# Side-chain swaps in a minibinder against a TerB family protein

The target is a TerB family tellurite resistance protein from Myxococcota, possibly a single domain of it: MFAQLSPPHRLLLLKFAAAFAWADLTIQPAEARFVRRLAERLELAEEEAAQVEAWLITAPPPGSLSPEQIPDEHRRVFLETARAVMYVDGDIDEEERQQLEALRSALGL

The starting binder is a 73-residue minibinder with three helices: SEEEKKAFEEIMKELSDIKKEVTEDEDEKTKKRVRNLLIEVGTFIAVVMSPSSPNFEEKMKENAKIIAKFAKQ

In silico complex, binder last:
């Protein structure tokens, strides 16, 4: 249950998820399914759900990741948290390194 | 608090269940992409649930352990 997420945060989360999945300009069908199932659990209004579907068909415009939704003082901790979790099973591969670099750049770090 | 931790764990369990469902018949590359998507989504949720906490870094370290637990499932 996602009761702690306000409706504006729910839509921002889905936009972020779609943008991350599109980070290398391709999206895997399984990634799109993950975002769709997450959207179902968030119980979006019909207009919002249509917007999420549009994001999954076409990559969000450049710069549409939402760095302003993460306060400047939290961005470094956000990146380091994602990095630490990705390394939990050992070294990461080149694709994962590129994903982390894309995240770092999107956060302006 | 324990209530916030339990709520976040329930969220991560739901994300993990979705990950398992959508990757059931996928190769390892695709499973890793969805796992990494789960990690980013979980990290975003952890940040928005604690936006002004004076102990933000400490909470994020705790949340990182929870995210890692469910990413491995």
């Amino acid at each position: 249950m996602f009761a702690q997420l306000s409706p504006p945060h729910r839509l921002l989360l889905l936009k972020f998820a779609a943008a991350f999945a599109w980070a290398d300009l391709t999206i895997q069908p399984a990634e799109a399914r993950f975002v769709r199932r997450l959207a179902e659990r968030l119980e979006l209004a019909e207009e919002e759900a249509a917007q999420v579907e549009a994001w999954l068909i076409t990559a969000p415009p450049p710069g549409s990741l939402s760095p302003e939704q993460i306060p400047d003082e939290h961005r470094r901790v956000f990146l380091e948290t994602a990095r630490a979790v990705m390394y939990v099973d050992g070294d990461i591969d080149e694709e994962e390194r590129q994903q982390l670099e894309a995240l770092r750049s999107a956060l302006g770090l | 608090s324990e209530e916030e931790k339990k709520a976040f764990e329930e969220i991560m369990k739901e994300l993990s269940d979705i990950k398992k469902e959508v990757t059931e018949d996928e190769d390892e590359k695709t499973k890793k992409r969805v796992r990494n998507l789960l990690i980013e989504v979980g990290t975003f949720i952890a940040v928005v649930m604690s936006p002004s906490s004076p102990n933000f870094e400490e909470k994020m370290k705790e949340n990182a352990k929870i995210i890692a637990k469910f990413a491995k499932q």

The site is a largely helical surface of the target. Its hydrophobic part includes Leu13, Phe16, Ala17, Phe20, Phe34 and Phe78, bordered by the acidic residues Asp24, Glu31, Asp93, Glu95 and Glu96. Binder helix 2 runs across both regions. Binder helix 1 lies along the target's N-terminus and its Arg33, Phe34, Arg37 and Arg41, while helix 3 meets target Val77, Thr81 and Val85.

All structures and outcomes here come from computational prediction, and none has been measured. Each mutant is made from and compared with the current lead, the best design up to that point, beginning with the starting binder.

1. Here Glu10→Lys is examined, and it is predicted to enhance binding to the target. In binder helix 1, Glu10 has no consistent partner on the target, whereas Lys10 rests against target Met1. Lysine has a long hydrocarbon stem beneath its charge, so the gain may come from laying that stem against the methionine, although the reversal of charge could also contribute. This mutant becomes the current lead.

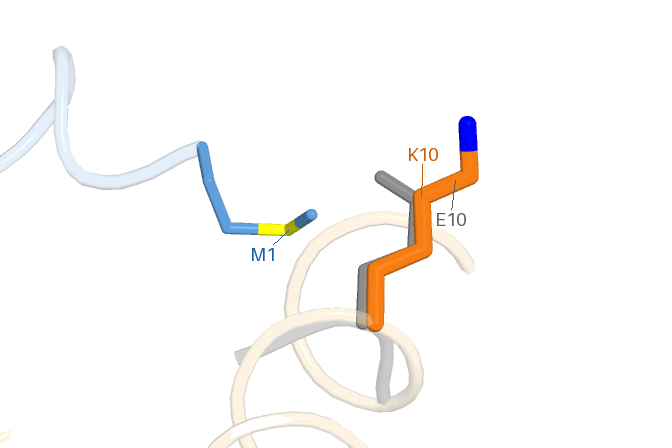
Glu10→Lys beside target Met1, with the old side chain in gray, the new one in orange and the target residue in blue. These views use one predicted model apiece and draw its polar contacts as dashes; the text goes by what most predictions agree on, which may be fewer bonds.

2. Should the binder carry Glu57→Asp, its predicted affinity falls. Glu57, in helix 3, sits near the like charge of target Glu73. The shorter Asp57 leaves that pairing and only grazes target Arg76, while binder Phe44 loses contact with target Phe78. Separating two negative charges might seem helpful, but any relief appears to be outweighed, perhaps by the shorter reach or by the lost aromatic contact. Glu57 stays.

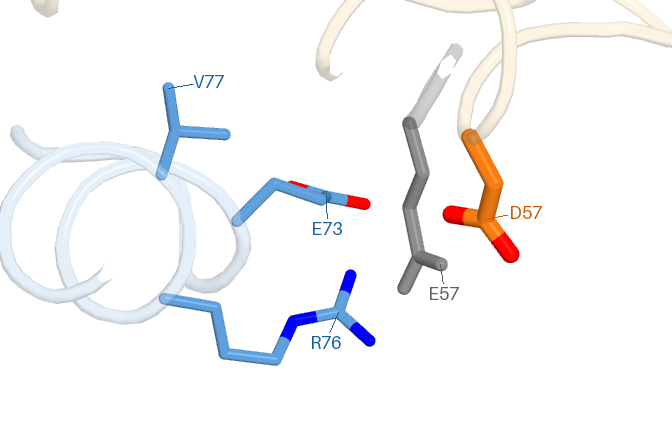
Glu57→Asp with target Glu73, Arg76 and Val77.

3. Phe44→Tyr, compared with the current lead, is predicted to preserve affinity. Phe44 projects from helix 2 into a hydrophobic pocket of target Leu12, Leu13, Phe16, Ile70 and Phe78. Tyrosine keeps Leu13, Phe16 and Ile70, gives up Leu12 and Phe78, and forms a hydrogen bond to target Gln69. The new polar bond plausibly offsets the altered packing. With no net gain, the swap is not kept.

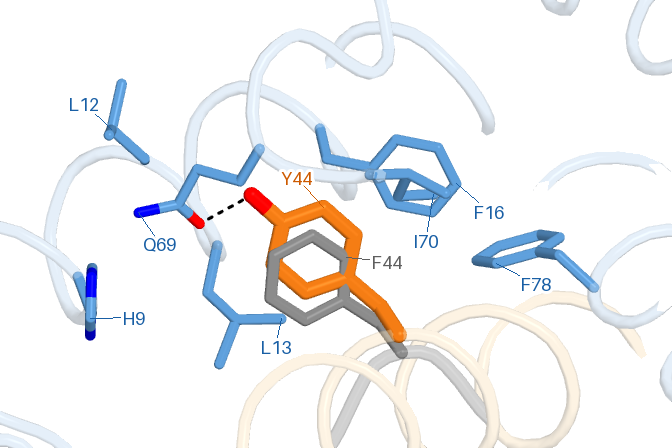
Phe44→Tyr among target Leu12, Leu13, Phe16, Gln69, Ile70 and Phe78.

4. Given Ser52→Lys, the mutant is expected to bind about as well as the current lead. Position 52 lies in the loop after helix 2, where serine and lysine alike only brush target His74. The added charge forms no salt bridge, which probably explains why it makes so little difference. Ser52 is retained.

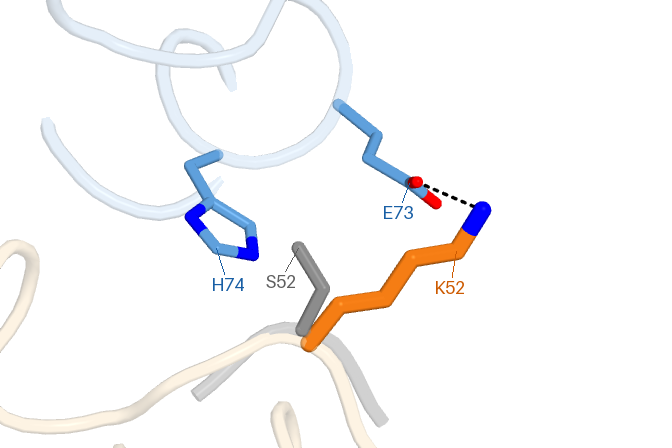
Ser52→Lys with target Glu73 and His74.

5. Here the swap is Phe44→Val, and modelled binding is diminished by it. Valine still meets target Leu13, Phe16 and Phe78 and picks up Phe20, but it no longer reaches Leu12 or Ile70. Farther along helix 2, binder Arg33 loses a hydrogen bond to the backbone of target Ala21. A small branched side chain probably fills this pocket less well than an aromatic ring, even though both are hydrophobic. The current lead keeps Phe44.

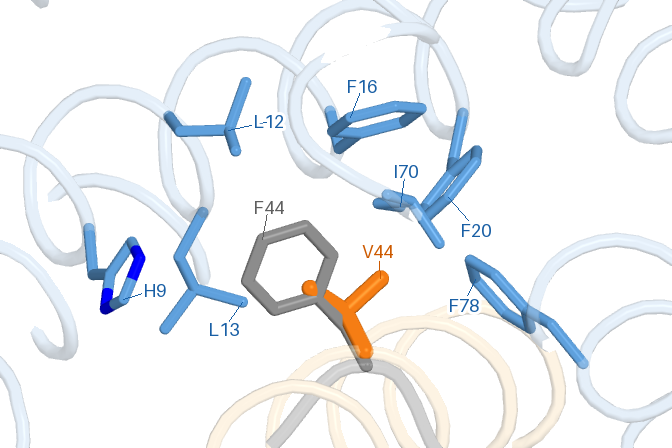
Phe44→Val among target Leu12, Leu13, Phe16, Phe20, Ile70 and Phe78.

6. Should the binder carry Lys32→Met, its affinity is expected to fall. Lys32, early in helix 2, forms salt bridges with target Asp93 and Glu96. Methionine is similarly long and flexible but uncharged, and it keeps only a glancing contact with Glu96. Binder Arg35 also loses its salt bridge to Glu96, and a new one between binder Lys72 and target Asp89 does not appear to compensate. This acidic patch seems to need the positive charge, and Lys32 stays.

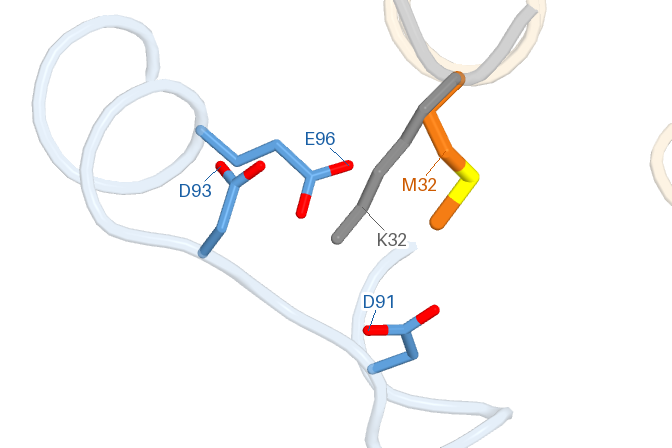
Lys32→Met with target Asp91, Asp93 and Glu96.

7. Leu38→Ile, set against the current lead, is predicted to reduce affinity. Both isomers lie against target Phe34 from helix 2. Elsewhere, binder Lys19 loses its contact with that ring, and binder Lys72 gains a salt bridge to target Asp89. These contacts do not clearly explain the decline. Isoleucine branches closer to the backbone, which may suit this helical position less well. The swap is dropped.

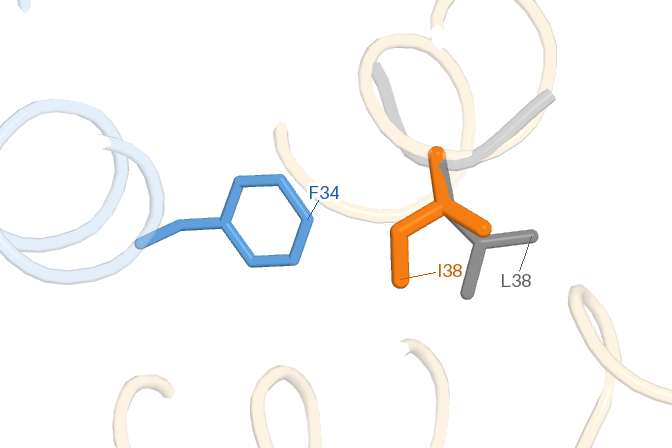
Leu38→Ile beside target Phe34.

8. Given Pro51→Ala, the mutant is expected to surpass the current lead in binding the target. At the end of helix 2, either residue makes only light contact with target His74. The one other change is that binder Asn36 no longer rests against target Glu96, so the contacts do not account for the gain. Proline lacks the backbone NH used in helical hydrogen bonds, and alanine may let the helix end in a more favorable shape. This mutant, carrying Lys10 and Ala51, becomes the current lead.

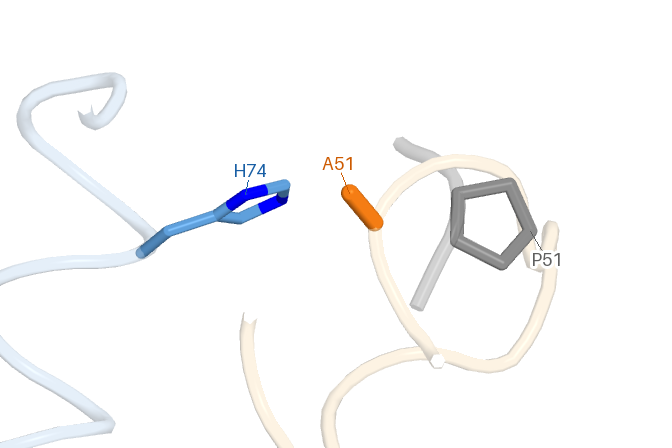
Pro51→Ala beside target His74.

9. Here Ala7→Ser is examined, and predicted binding is essentially unaffected. Ala7, in helix 1, only skims target Gln4, whereas the serine hydroxyl forms a hydrogen bond with it. At the edge of an interface, such a bond often just replaces one to water, which may be why it brings no clear benefit. Ala7 remains.

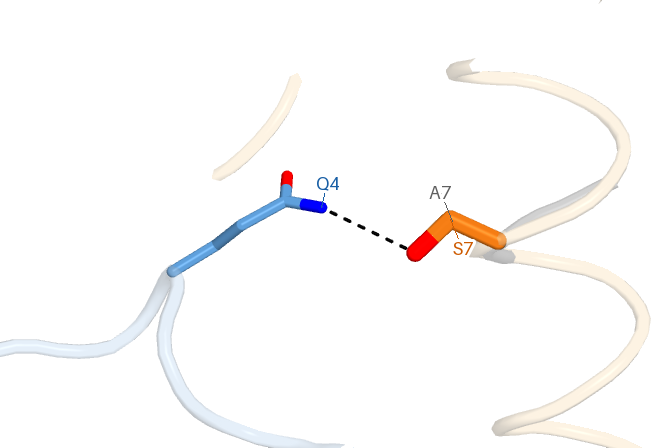
Ala7→Ser beside target Gln4.

10. Should the binder carry Val47→Phe, its computed affinity falls sharply. Val47, in helix 2, sits against target Phe78. Phenylalanine keeps that partner and also reaches target Ile70, Pro71 and His74. However, contacts disappear between binder Glu14 and target Met1, binder Ile39 and target Ala82, and binder Glu40 and target Leu103. The bulky ring may act as a wedge, touching more of the target locally while unseating the binder elsewhere. Val47 stays.

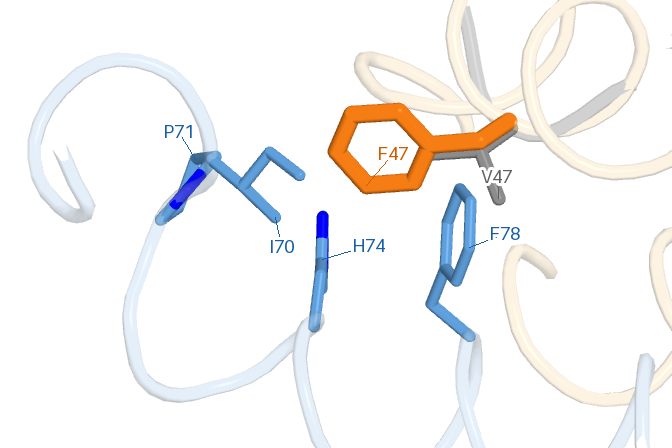
Val47→Phe with target Ile70, Pro71, His74 and Phe78.

11. Phe44→Tyr, now made in the current lead that carries Ala51, is predicted to reduce affinity. Tyrosine contacts target Leu13, Phe16, Ile70 and Phe78, but it loses Leu12 and this time makes no hydrogen bond to Gln69. The salt bridge from binder Lys32 to target Glu96 also disappears. A reading that fits both tyrosine mutants is that the hydroxyl is tolerated when it finds a partner and costly when it does not. A swap that is neutral in one background need not be neutral in another. Phe44 is kept.

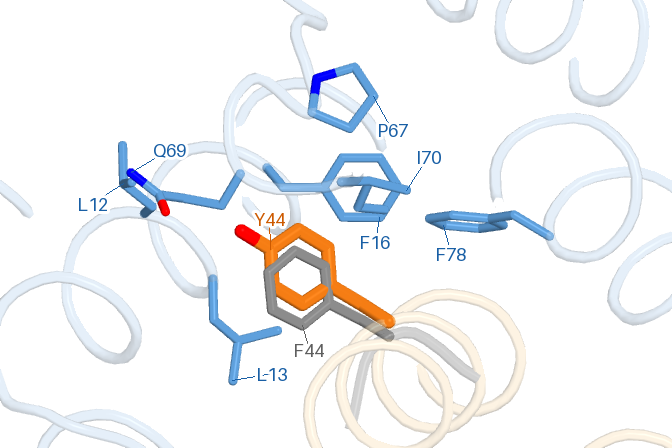
Phe44→Tyr with target Leu12, Leu13, Phe16, Pro67, Gln69, Ile70 and Phe78.

12. Given Leu37→Lys, the mutant is expected to fall far short of the current lead in binding. Leu37, in helix 2, nestles among target Ala17, Phe20, Ala21, Glu31 and Phe34. Lysine keeps most of these neighbors and donates a hydrogen bond to the backbone of Ala17, but it forms no salt bridge. Nearby, binder Arg33 loses its hydrogen bonds to the backbone of target Ala21 and Thr26. The likely cost is burial of a charge in a mostly nonpolar pocket. The swap is discarded.

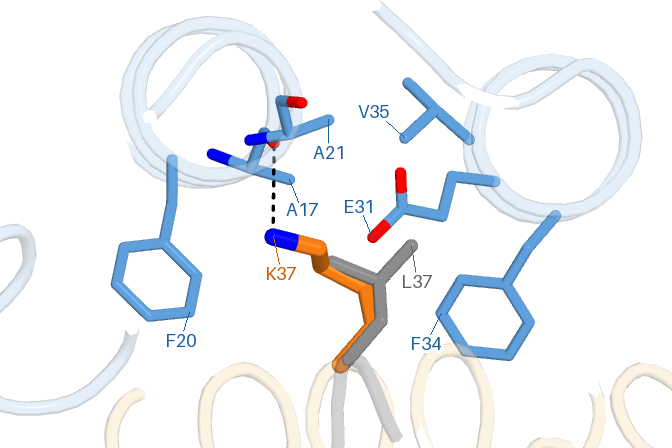
Leu37→Lys among target Ala17, Phe20, Ala21, Glu31, Phe34 and Val35.

13. Here Val48→Leu is examined, and it diminishes predicted binding. Either side chain touches target Leu5 and His9, but contacts shift along the rest of helix 2. Binder Val41 trades target Leu13 for Ala17, binder Glu40 trades target Leu103 for Met86, and binder Asn36 loses target Phe20. The larger leucine may nudge the helix out of place without finding a new partner of its own. Val48 is retained.

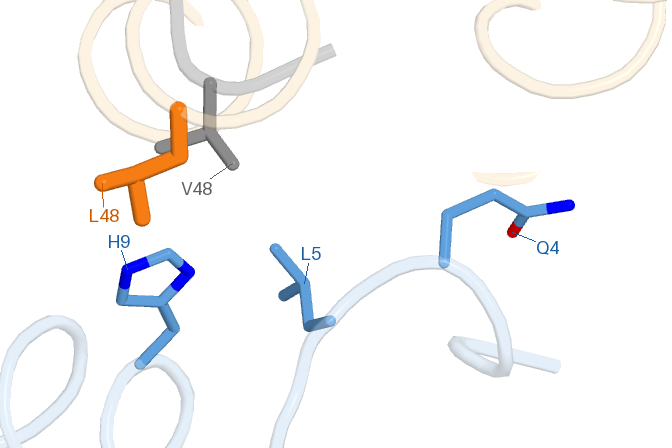
Val48→Leu with target Gln4, Leu5 and His9.

14. Should the binder carry Leu15→Glu, its modelled affinity holds steady. In the current lead, Leu15 of helix 1 makes only marginal contact with target Phe34 and Leu38, and glutamate still grazes Phe34. Unlike binder Leu37, this leucine is scarcely engaged with the target, which probably explains why a charge is tolerated. The current lead is unchanged.

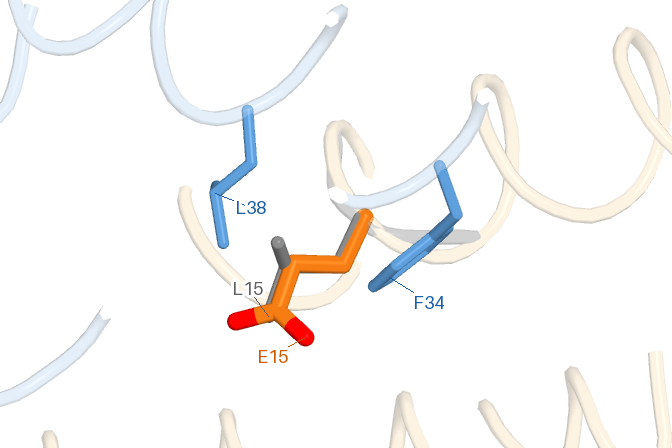
Leu15→Glu with target Phe34 and Leu38.

15. Glu26→Tyr, compared with the current lead, is predicted to leave affinity about the same. In the loop before helix 2, Glu26 touches target Ala30 and forms a salt bridge with target Arg33. Tyrosine keeps the Ala30 contact and loses the bridge, but binder Glu21 now pairs with that arginine. A neighboring acid may therefore be covering for the missing one. The swap is not carried forward.

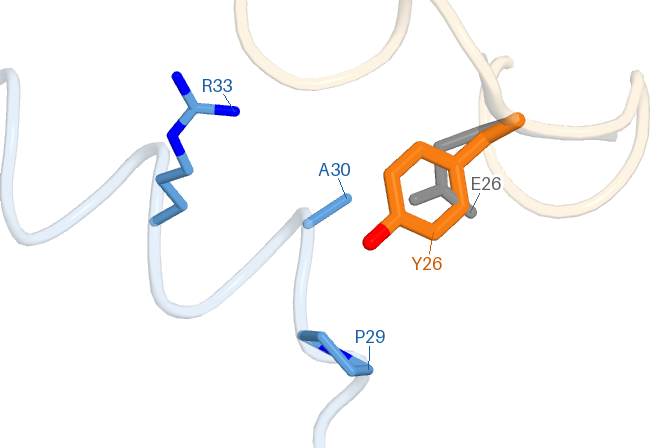
Glu26→Tyr with target Pro29, Ala30 and Arg33.

16. Given Ile18→Tyr, the mutant is expected to roughly equal the current lead in binding. Ile18, in helix 1, leans on target Phe34 and Arg37, and tyrosine extends this footprint to target Leu38 and Arg41. Binder Leu15 gains contact with target Phe34 as binder Lys19 loses it, and binder Phe44 loses target Ile70. There seems to be room for the ring, with gains and losses about cancelling. Ile18 stays.

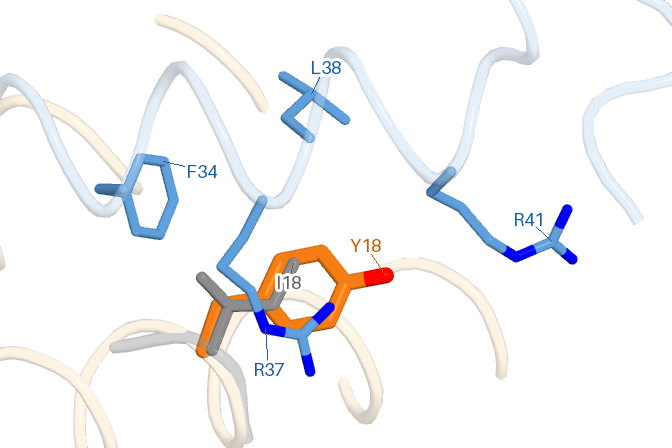
Ile18→Tyr with target Phe34, Arg37, Leu38 and Arg41.

The best design overall is mutant 8, which carries Glu10→Lys + Pro51→Ala. It is predicted to bind far better than the starting binder, and its interface is modelled with confidence. Its sequence is: SEEEKKAFEKIMKELSDIKKEVTEDEDEKTKKRVRNLLIEVGTFIAVVMSASSPNFEEKMKENAKIIAKFAKQ

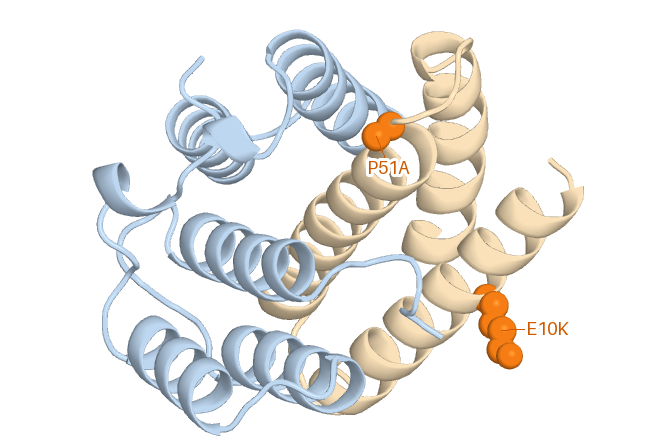
The whole final complex, with the target in pale blue, the binder in pale orange and the side chains from Glu10→Lys + Pro51→Ala as orange spheres.

Against this target, the predictions favor a binder whose helix 2 carries the interface with closely fitted hydrophobic side chains: leucine at 37 and 38, phenylalanine at 44, and compact valines at 47 and 48. They also favor positive charge facing the target's acidic patch. Binder Lys32 is the tested example, while binder Arg33 and Arg35 form salt bridges there in the model but are not varied. The predicted gains lie at the margins, with a lysine at binder position 10 that reaches target Met1 and alanine in place of proline at 51. Binder positions 7, 15, 18, 26 and 52 each tolerate the one swap tried, without clear benefit.

The predictions argue most strongly against a buried charge at binder position 37 and a bulky ring at 47. They also disfavor removing the charge at 32, isoleucine at 38, a small side chain or unpaired hydroxyl at 44, leucine at 48 and a shorter acid at 57. An added contact or hydrogen bond does not by itself raise predicted affinity, so each swap is best judged along with what it does to the rest of the interface.